Binder design against an HPt domain-containing protein

The binder covers a mostly helical surface of the HPt domain-containing protein from Synechococcus sp. RSCCF101, where leucines and phenylalanines form a hydrophobic patch bordered by acidic residues.

Target sequence: MLDPAIWQELRSLFEGDEAGLADLVRTFADDSQRTLDRLADPGLPAERWRAGLHRLRSASAGIGAAALSALCADLEAGEPPGPDCPGPLLERLRREREAALRALGGATGDPSETQETDPG

Starting design, a 72-residue minibinder: MSEEDFSSFIAMMYEVVYRMFTRRIEEKGASEETREKVLEILDEMREELEEAAEEGAREIIWKLVEELRELL

Here is the predicted structure of the unmutated complex.
Amino acid sequence: MLDPAIWQELRSLFEGDEAGLADLVRTFADDSQRTLDRLADPGLPAERWRAGLHRLRSASAGIGAAALSALCADLEAGEPPGPDCPGPLLERLRREREAALRALGGATGDPSETQETDPG
Amino acid sequence: MSEEDFSSFIAMMYEVVYRMFTRRIEEKGASEETREKVLEILDEMREELEEAAEEGAREIIWKLVEELRELL
Repeated sequence: MLDPAIWQELRSLFEGDEAGLADLVRTFADDSQRTLDRLADPGLPAERWRAGLHRLRSASAGIGAAALSALCADLEAGEPPGPDCPGPLLERLRREREAALRALGGATGDPSETQETDPG
Repeated sequence: MSEEDFSSFIAMMYEVVYRMFTRRIEEKGASEETREKVLEILDEMREELEEAAEEGAREIIWKLVEELRELL
């Protein structure tokens, strides 16, 4: 799911500033949503399809969402979909983005959930 | 124009770092002198990132974030 070496580096950079890490995750979520919205645009030229995948690949790789980044790389290197078949590829991208966001939320949200360790 | 030449991740990192330290200036009630120094370092980071290759960009951010932390 997440590349642990990348996440260790990001945590070190922010030095436990959870608000900063949450802001990074939110910024990624916003950017990736806008990119997917552009990829869903009817009549998108092939070069803009590839550019959107490249953008998403770069952001995903940097934040450590390895599975999403690998999917973007596969789609970028392959033949672009015909204009009449973008839906299944968009669904795959959305599912991997949601999986990445769940992993990011677990890594930055409440990792210190106290329900099992706190008698008082 | 030059924004397509930047890694989208590096641009995101700069925006997040900018927001983080400008928020800390206000939360800590930093002096006008400290505020000026923080903004100057953030400007320097932006300029260096625009000139840097992608490989060097992470080191620029790391170094300047350490300087910012010493101020705040």

The binder lays helix 1 across this patch and sets helix 3 beside target L13. All structures and outcomes are computed, and none is backed by experiment. Each trial changes the binder of the working design, meaning the best so far, and is judged against it.

Trial 1. The changes are S8L, R23V, I61L and W62R. Binder S8 hydrogen-bonds to the backbone of target R55 and A59, binder R23 grazes the surface, and binder I61 and W62 rest on target L13. Our calculations indicate that this set disfavors complex formation, so it is dropped. The new R62 pairs with target E9, but leucine cannot make serine's side-chain hydrogen bonds, which may contribute.

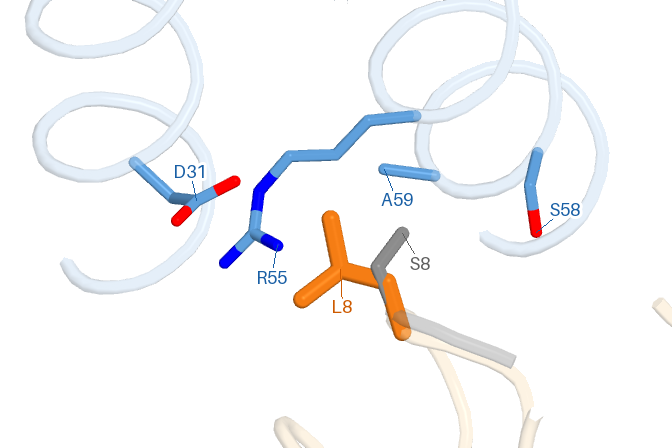
S8L beside target D31, R55, S58 and A59, with the old side chain gray, the new one orange and target residues blue. Each close-up shows one of several predicted models, with close polar atoms joined by dashes; the text goes by what most predictions agree on, which may be fewer bonds.

Trial 2. M13L alters a methionine against target L10, F14 and L24, and K24 replaces the arginine salt-bridged to target D17 (R24K). The predicted affinity exceeds that of the working design, and both changes carry forward. The leucine contacts target L13, F14 and L24, while lysine keeps the bridge. A less flexible hydrophobic side chain may suit the patch, though this trial cannot separate the two changes.

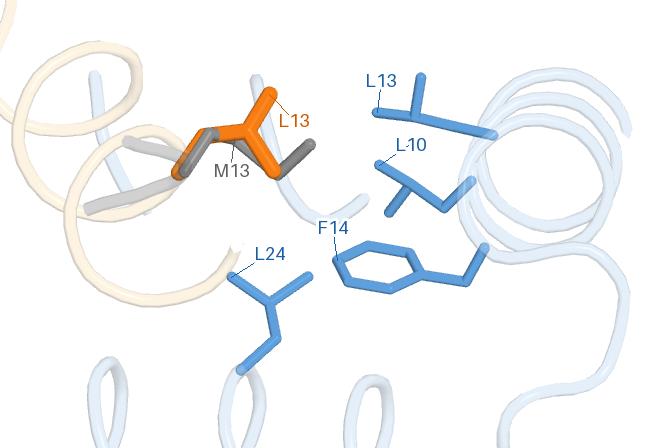
M13L among target L10, L13, F14 and L24.

Trial 3. E4W and D5K alter peripheral loop residues, F9E a ring on target G62 and I63, and M20L a contact with target F14 and D17. With these changes, the binder is predicted to grip the target worse. E9 of the binder misses target I63, and binder L13 loses target L13 and F14. Placing a charge in hydrophobic surroundings is a plausible cost.

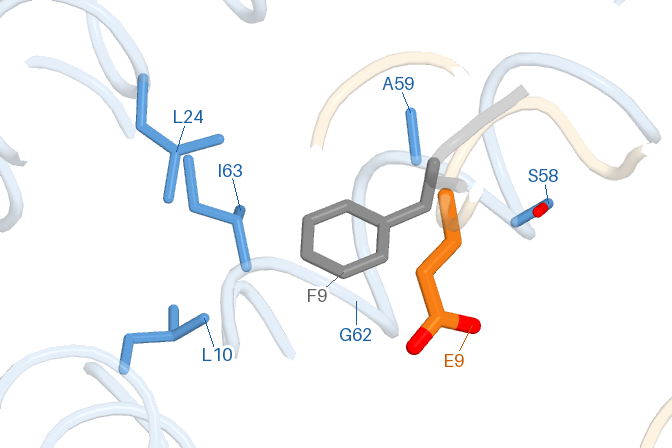
F9E beside target L10, S58, G62 and I63.

Trial 4. F9Y adds a hydroxyl to the same ring, and R23N replaces an arginine that now pairs with target D17. The variant is predicted to be affinity-lowering. Tyrosine touches target G62 but not I63, and asparagine makes no lasting contact. Either poorer ring packing or the missing salt bridge could be responsible.

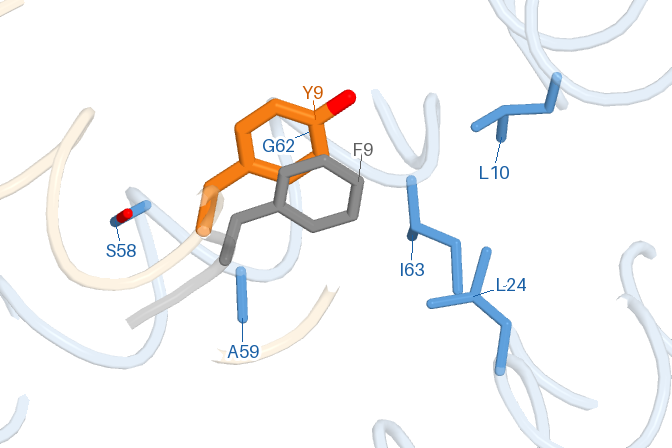
F9Y beside target L10, S58, G62 and I63.

Trial 5. The changes are M1N, M12L, W62R and L68M. Binder M12 lies on target T27, F28 and D31, and binder W62 on target S12 and L13; the other two lack stable contacts. The set appears beneficial to modelled binding, and all four carry forward. The leucine keeps target T27 and D31, while the arginine only brushes target L13. Binder S8 gains a backbone hydrogen bond to target S58, and binder V16 reaches target T27, suggesting that helix 1 seats better.

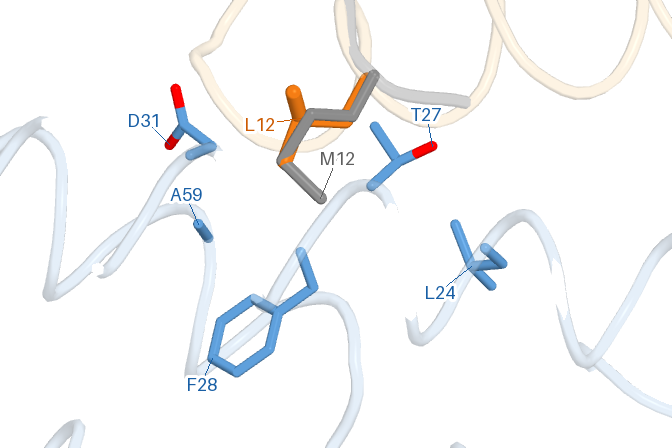
M12L beside target T27, F28 and D31.

Trial 6. R19H and R23K replace arginines bridged to target D23 and D17, respectively; the first also hydrogen-bonds to target T27. Versus the working design, the variant is predicted to bind far worse. Neither new residue holds a contact. Histidine is shorter and mostly neutral, while lysine keeps the charge, so arginine's reach and hydrogen-bonding geometry may also matter.

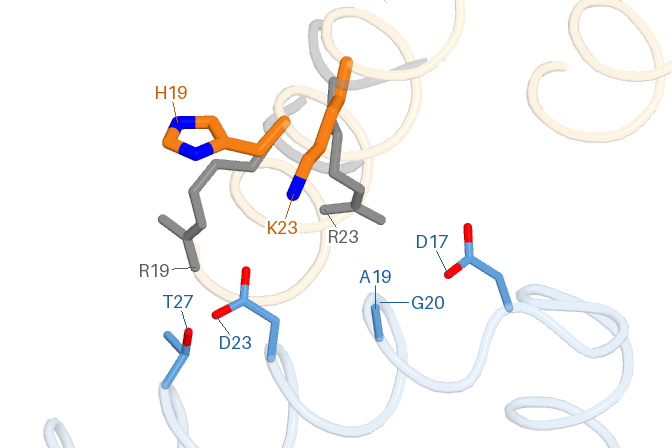
R19H and R23K near target D17, D23 and T27.

Trial 7. S8E, F9Y, L12H and V16Y run along helix 1. The serine contacts target R55 and S58, the phenylalanine target L10, A59, G62 and I63, the leucine target T27 and D31, and the valine target F14, D23, L24 and T27. Our calculations indicate that the set strongly disfavors complex formation. No reliable placement emerges, so contacts cannot explain it, though added polarity on this face is a likely burden.

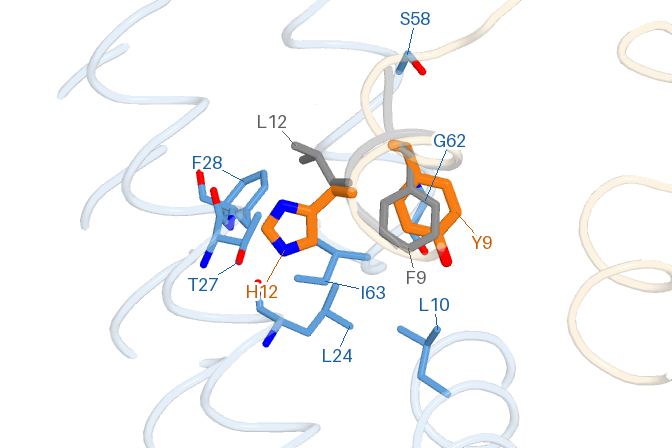
F9Y and L12H, laid onto the earlier design's pose, near target L10, T27, F28 and I63.

Trial 8. The changes are K24R, I61K, R62I and E66D. Binder K24 pairs with target D17, binder I61 rests on target L13, binder R62 skims that leucine, and binder E66 has no stable partner. The computed affinity trails that of the working design. The new isoleucine meets target L13, but the lysine leaves it, and the arginine only grazes target D17. Binder F9 also loses target L10. These losses seem to outweigh new contacts from binder D5.

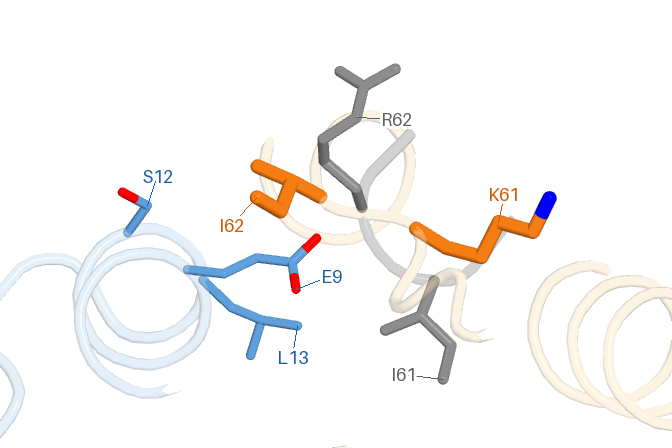
R62I and I61K near target E9, S12 and L13.

Trial 9. S7T, S8Q and F9M alter the stretch beside target S58, and V16H replaces the valine against target F14 and L24. With these changes, the binder is expected to grip the target far worse. It docks differently, with methionine on target L24, T27, F28 and A59 and histidine hydrogen-bonded to target D17. The original arrangement may not accommodate the new side chains together.

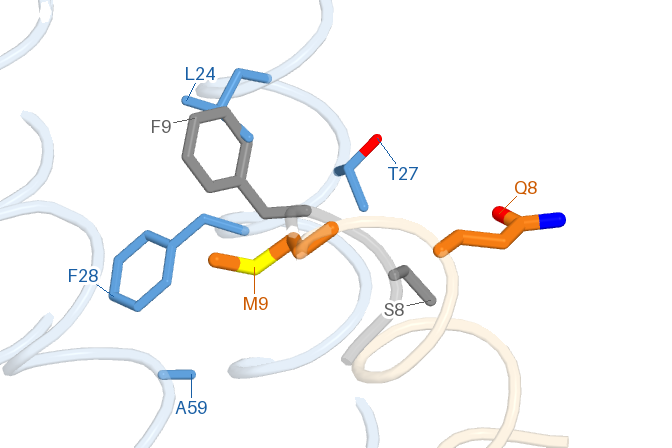
F9M and S8Q near target L24, T27, F28 and A59, with the old binder laid onto the new pose.

Trial 10. L12M restores methionine against target T27 and D31, and I25V shortens a residue without a stable target contact. The variant is predicted to be roughly affinity-preserving, and the working design stays. Methionine contacts target L24, T27 and F28. Both side chains seem to fit, which cautions against crediting M12L alone for trial 5.

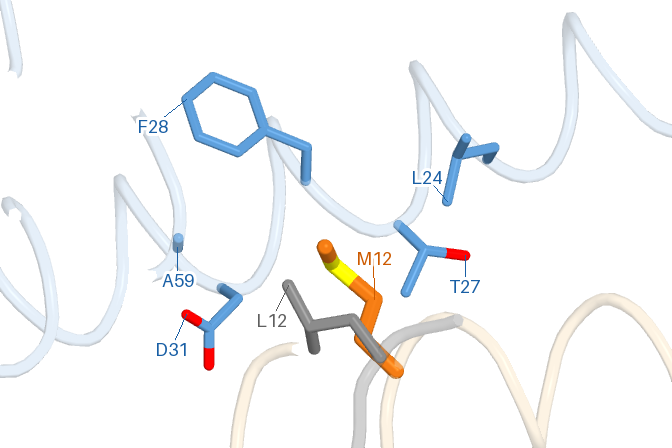
L12M beside target L24, T27, F28 and D31.

Trial 11. L13M restores methionine where leucine meets target L13, F14 and L24, and V65L enlarges a residue on target L13. The pair appears detrimental to predicted binding. Methionine trades target L13 for L10, and although binder L65 still touches target L13, binder I61 no longer does. Together with trial 2, this suggests a preference for leucine at binder position 13, but neither trial isolates it.

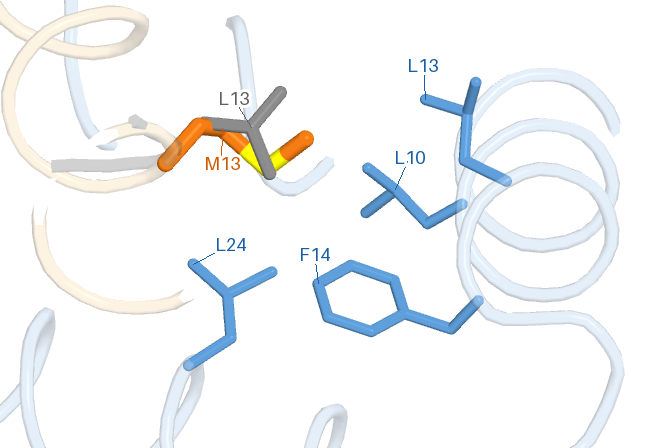
L13M among target L10, L13, F14 and L24.

Trial 12. F9Q and L12D replace hydrophobic residues on target I63 and T27, respectively. K24Q replaces a partner of target D17, and R58H an arginine loosely beside target E9. Versus the working design, the variant is modelled to bind far worse. The binder shifts, with the aspartate bridging to target R57 and binder Q9 on target I6. New polar contacts probably cannot repay the lost hydrophobic packing.

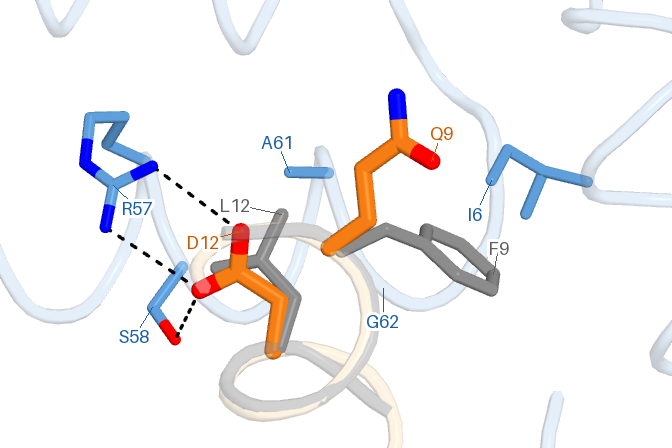
F9Q and L12D near target I6, R57 and S58, with the old binder laid onto the new pose.

Trial 13. R19N replaces the arginine bonded to target D23 and T27, and I61Y the isoleucine on target L13. Our calculations indicate that the pair strongly disfavors complex formation. Tyrosine retains target L13, but asparagine finds no stable partner, and binder S8 loses its hydrogen bond to target S58. As in trial 6, the missing bridge to target D23 is a likely cause.

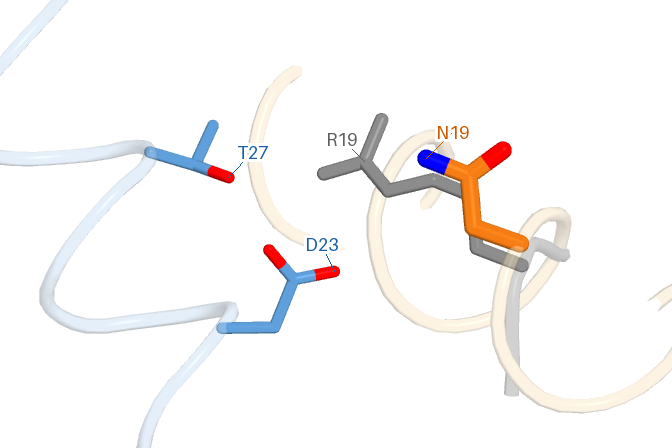
R19N near target D23 and T27.

Trial 14. The changes are F9L, L12Y, E15D and E54M. The first two alter packing around target I63 and T27; binder E15 only skims target T27, and binder E54 holds no contact. The variant is predicted to be sharply affinity-lowering. Its placement is too uncertain to read contacts, but moving aromatic bulk from binder position 9 to 12 may spoil the fit.

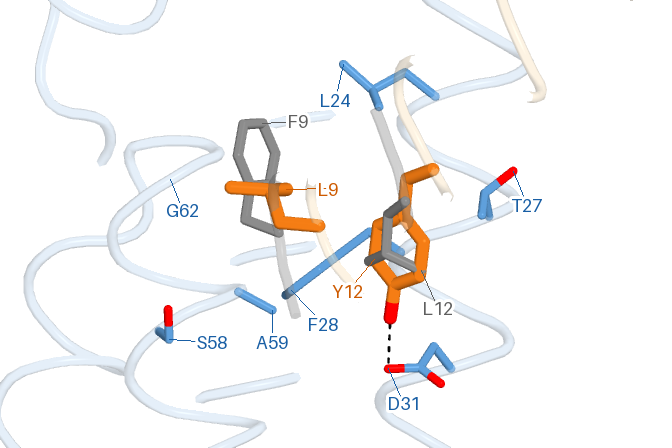
F9L and L12Y with target L24, T27, F28 and G62.

Trial 15. F9M replaces the ring against target L10, A59, G62 and I63, and R19H the partner of target D23 and T27. The pair appears highly detrimental to computed binding. No dependable complex forms in the model, leaving no contacts to interpret. Removing both a ring and a salt bridge plausibly loosens helix 1 at two separate points.

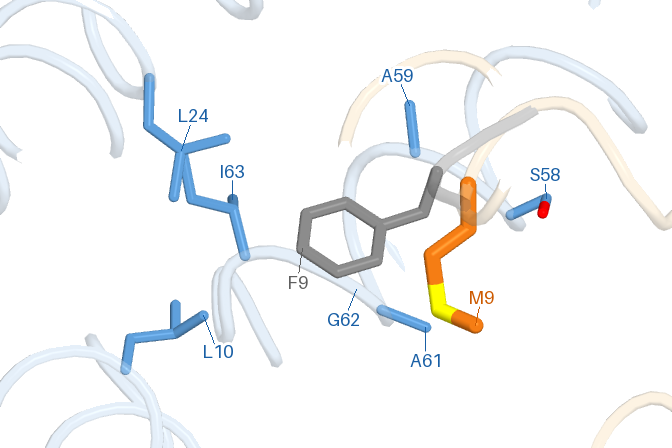
F9M with target L10, A59, G62 and I63.

Trial 16. L12F enlarges the residue on target T27 and D31, and R58N shortens one lightly touching target E9 and G62. Versus the working design, the variant is predicted to bind far worse. Phenylalanine adds target F28 and A59, while binder S8 loses its hydrogen bond to target S58. The contacts do not readily explain so large a drop; crowding by the ring or lost charge near target E9 might.

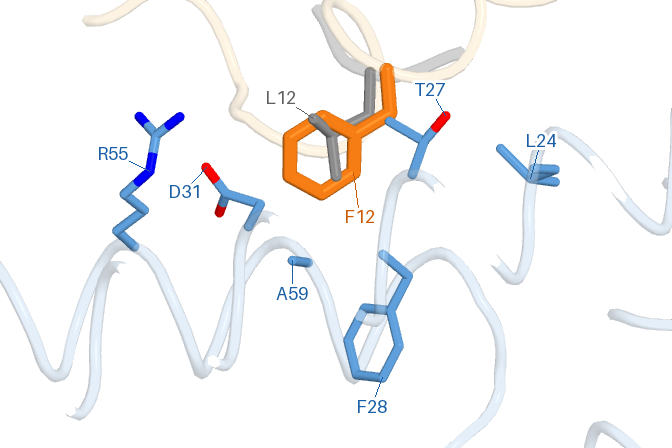
L12F beside target T27, F28, D31 and A59.

Trial 17. V16S replaces the valine on target F14, D23, L24 and T27. R69V replaces an arginine that bridges to target E15 and hydrogen-bonds to the backbone of target L13. Our calculations indicate that the pair disfavors complex formation. Serine hydrogen-bonds to target D23 and the backbone of target L24, while the new valine merely rests on target E15. The new bonds probably fail to offset the lost bridge and reduced hydrophobic burial.

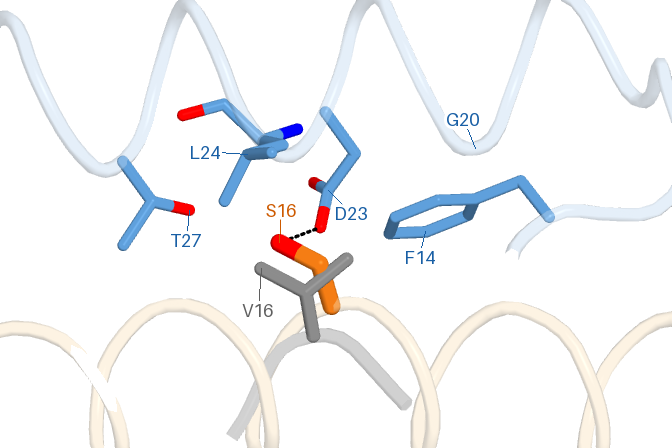
V16S among target F14, D23, L24 and T27.

The best design is the one from trial 5, carrying M1N, M12L, M13L, R24K, W62R and L68M. It is predicted to bind far better than the start, and its modelled interface is confident.

Final sequence: NSEEDFSSFIALLYEVVYRMFTRKIEEKGASEETREKVLEILDEMREELEEAAEEGAREIIRKLVEEMRELL

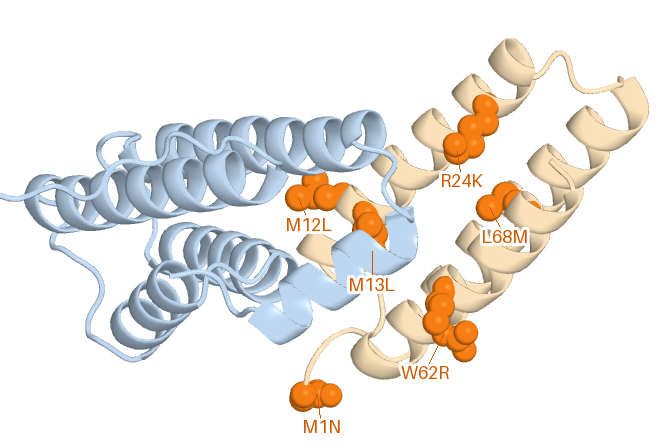
The final complex, with the target pale blue, the binder pale orange and side chains that differ from the start as orange spheres.

The predictions favor a hydrophobic face on binder helix 1: phenylalanine at 9, leucine or methionine at 12, probably leucine at 13, valine at 16 and methionine at 20. A small serine at binder position 8 sits against target R55 and S58, and binder I61 and V65 cover target L13 from helix 3. Around this core, the predictions favor long, positively charged side chains: binder R19 for target D23, binder R23 and K24 for target D17, and binder R69 for target E15.

They disfavor polar or charged replacements in the hydrophobic face, aromatic rings at binder position 12, and shortening the basic residues at the rim. Every variant lacking binder F9 fares worse, and every one lacking binder R19 far worse. Because the changes always come in groups, these preferences for single positions remain inferences.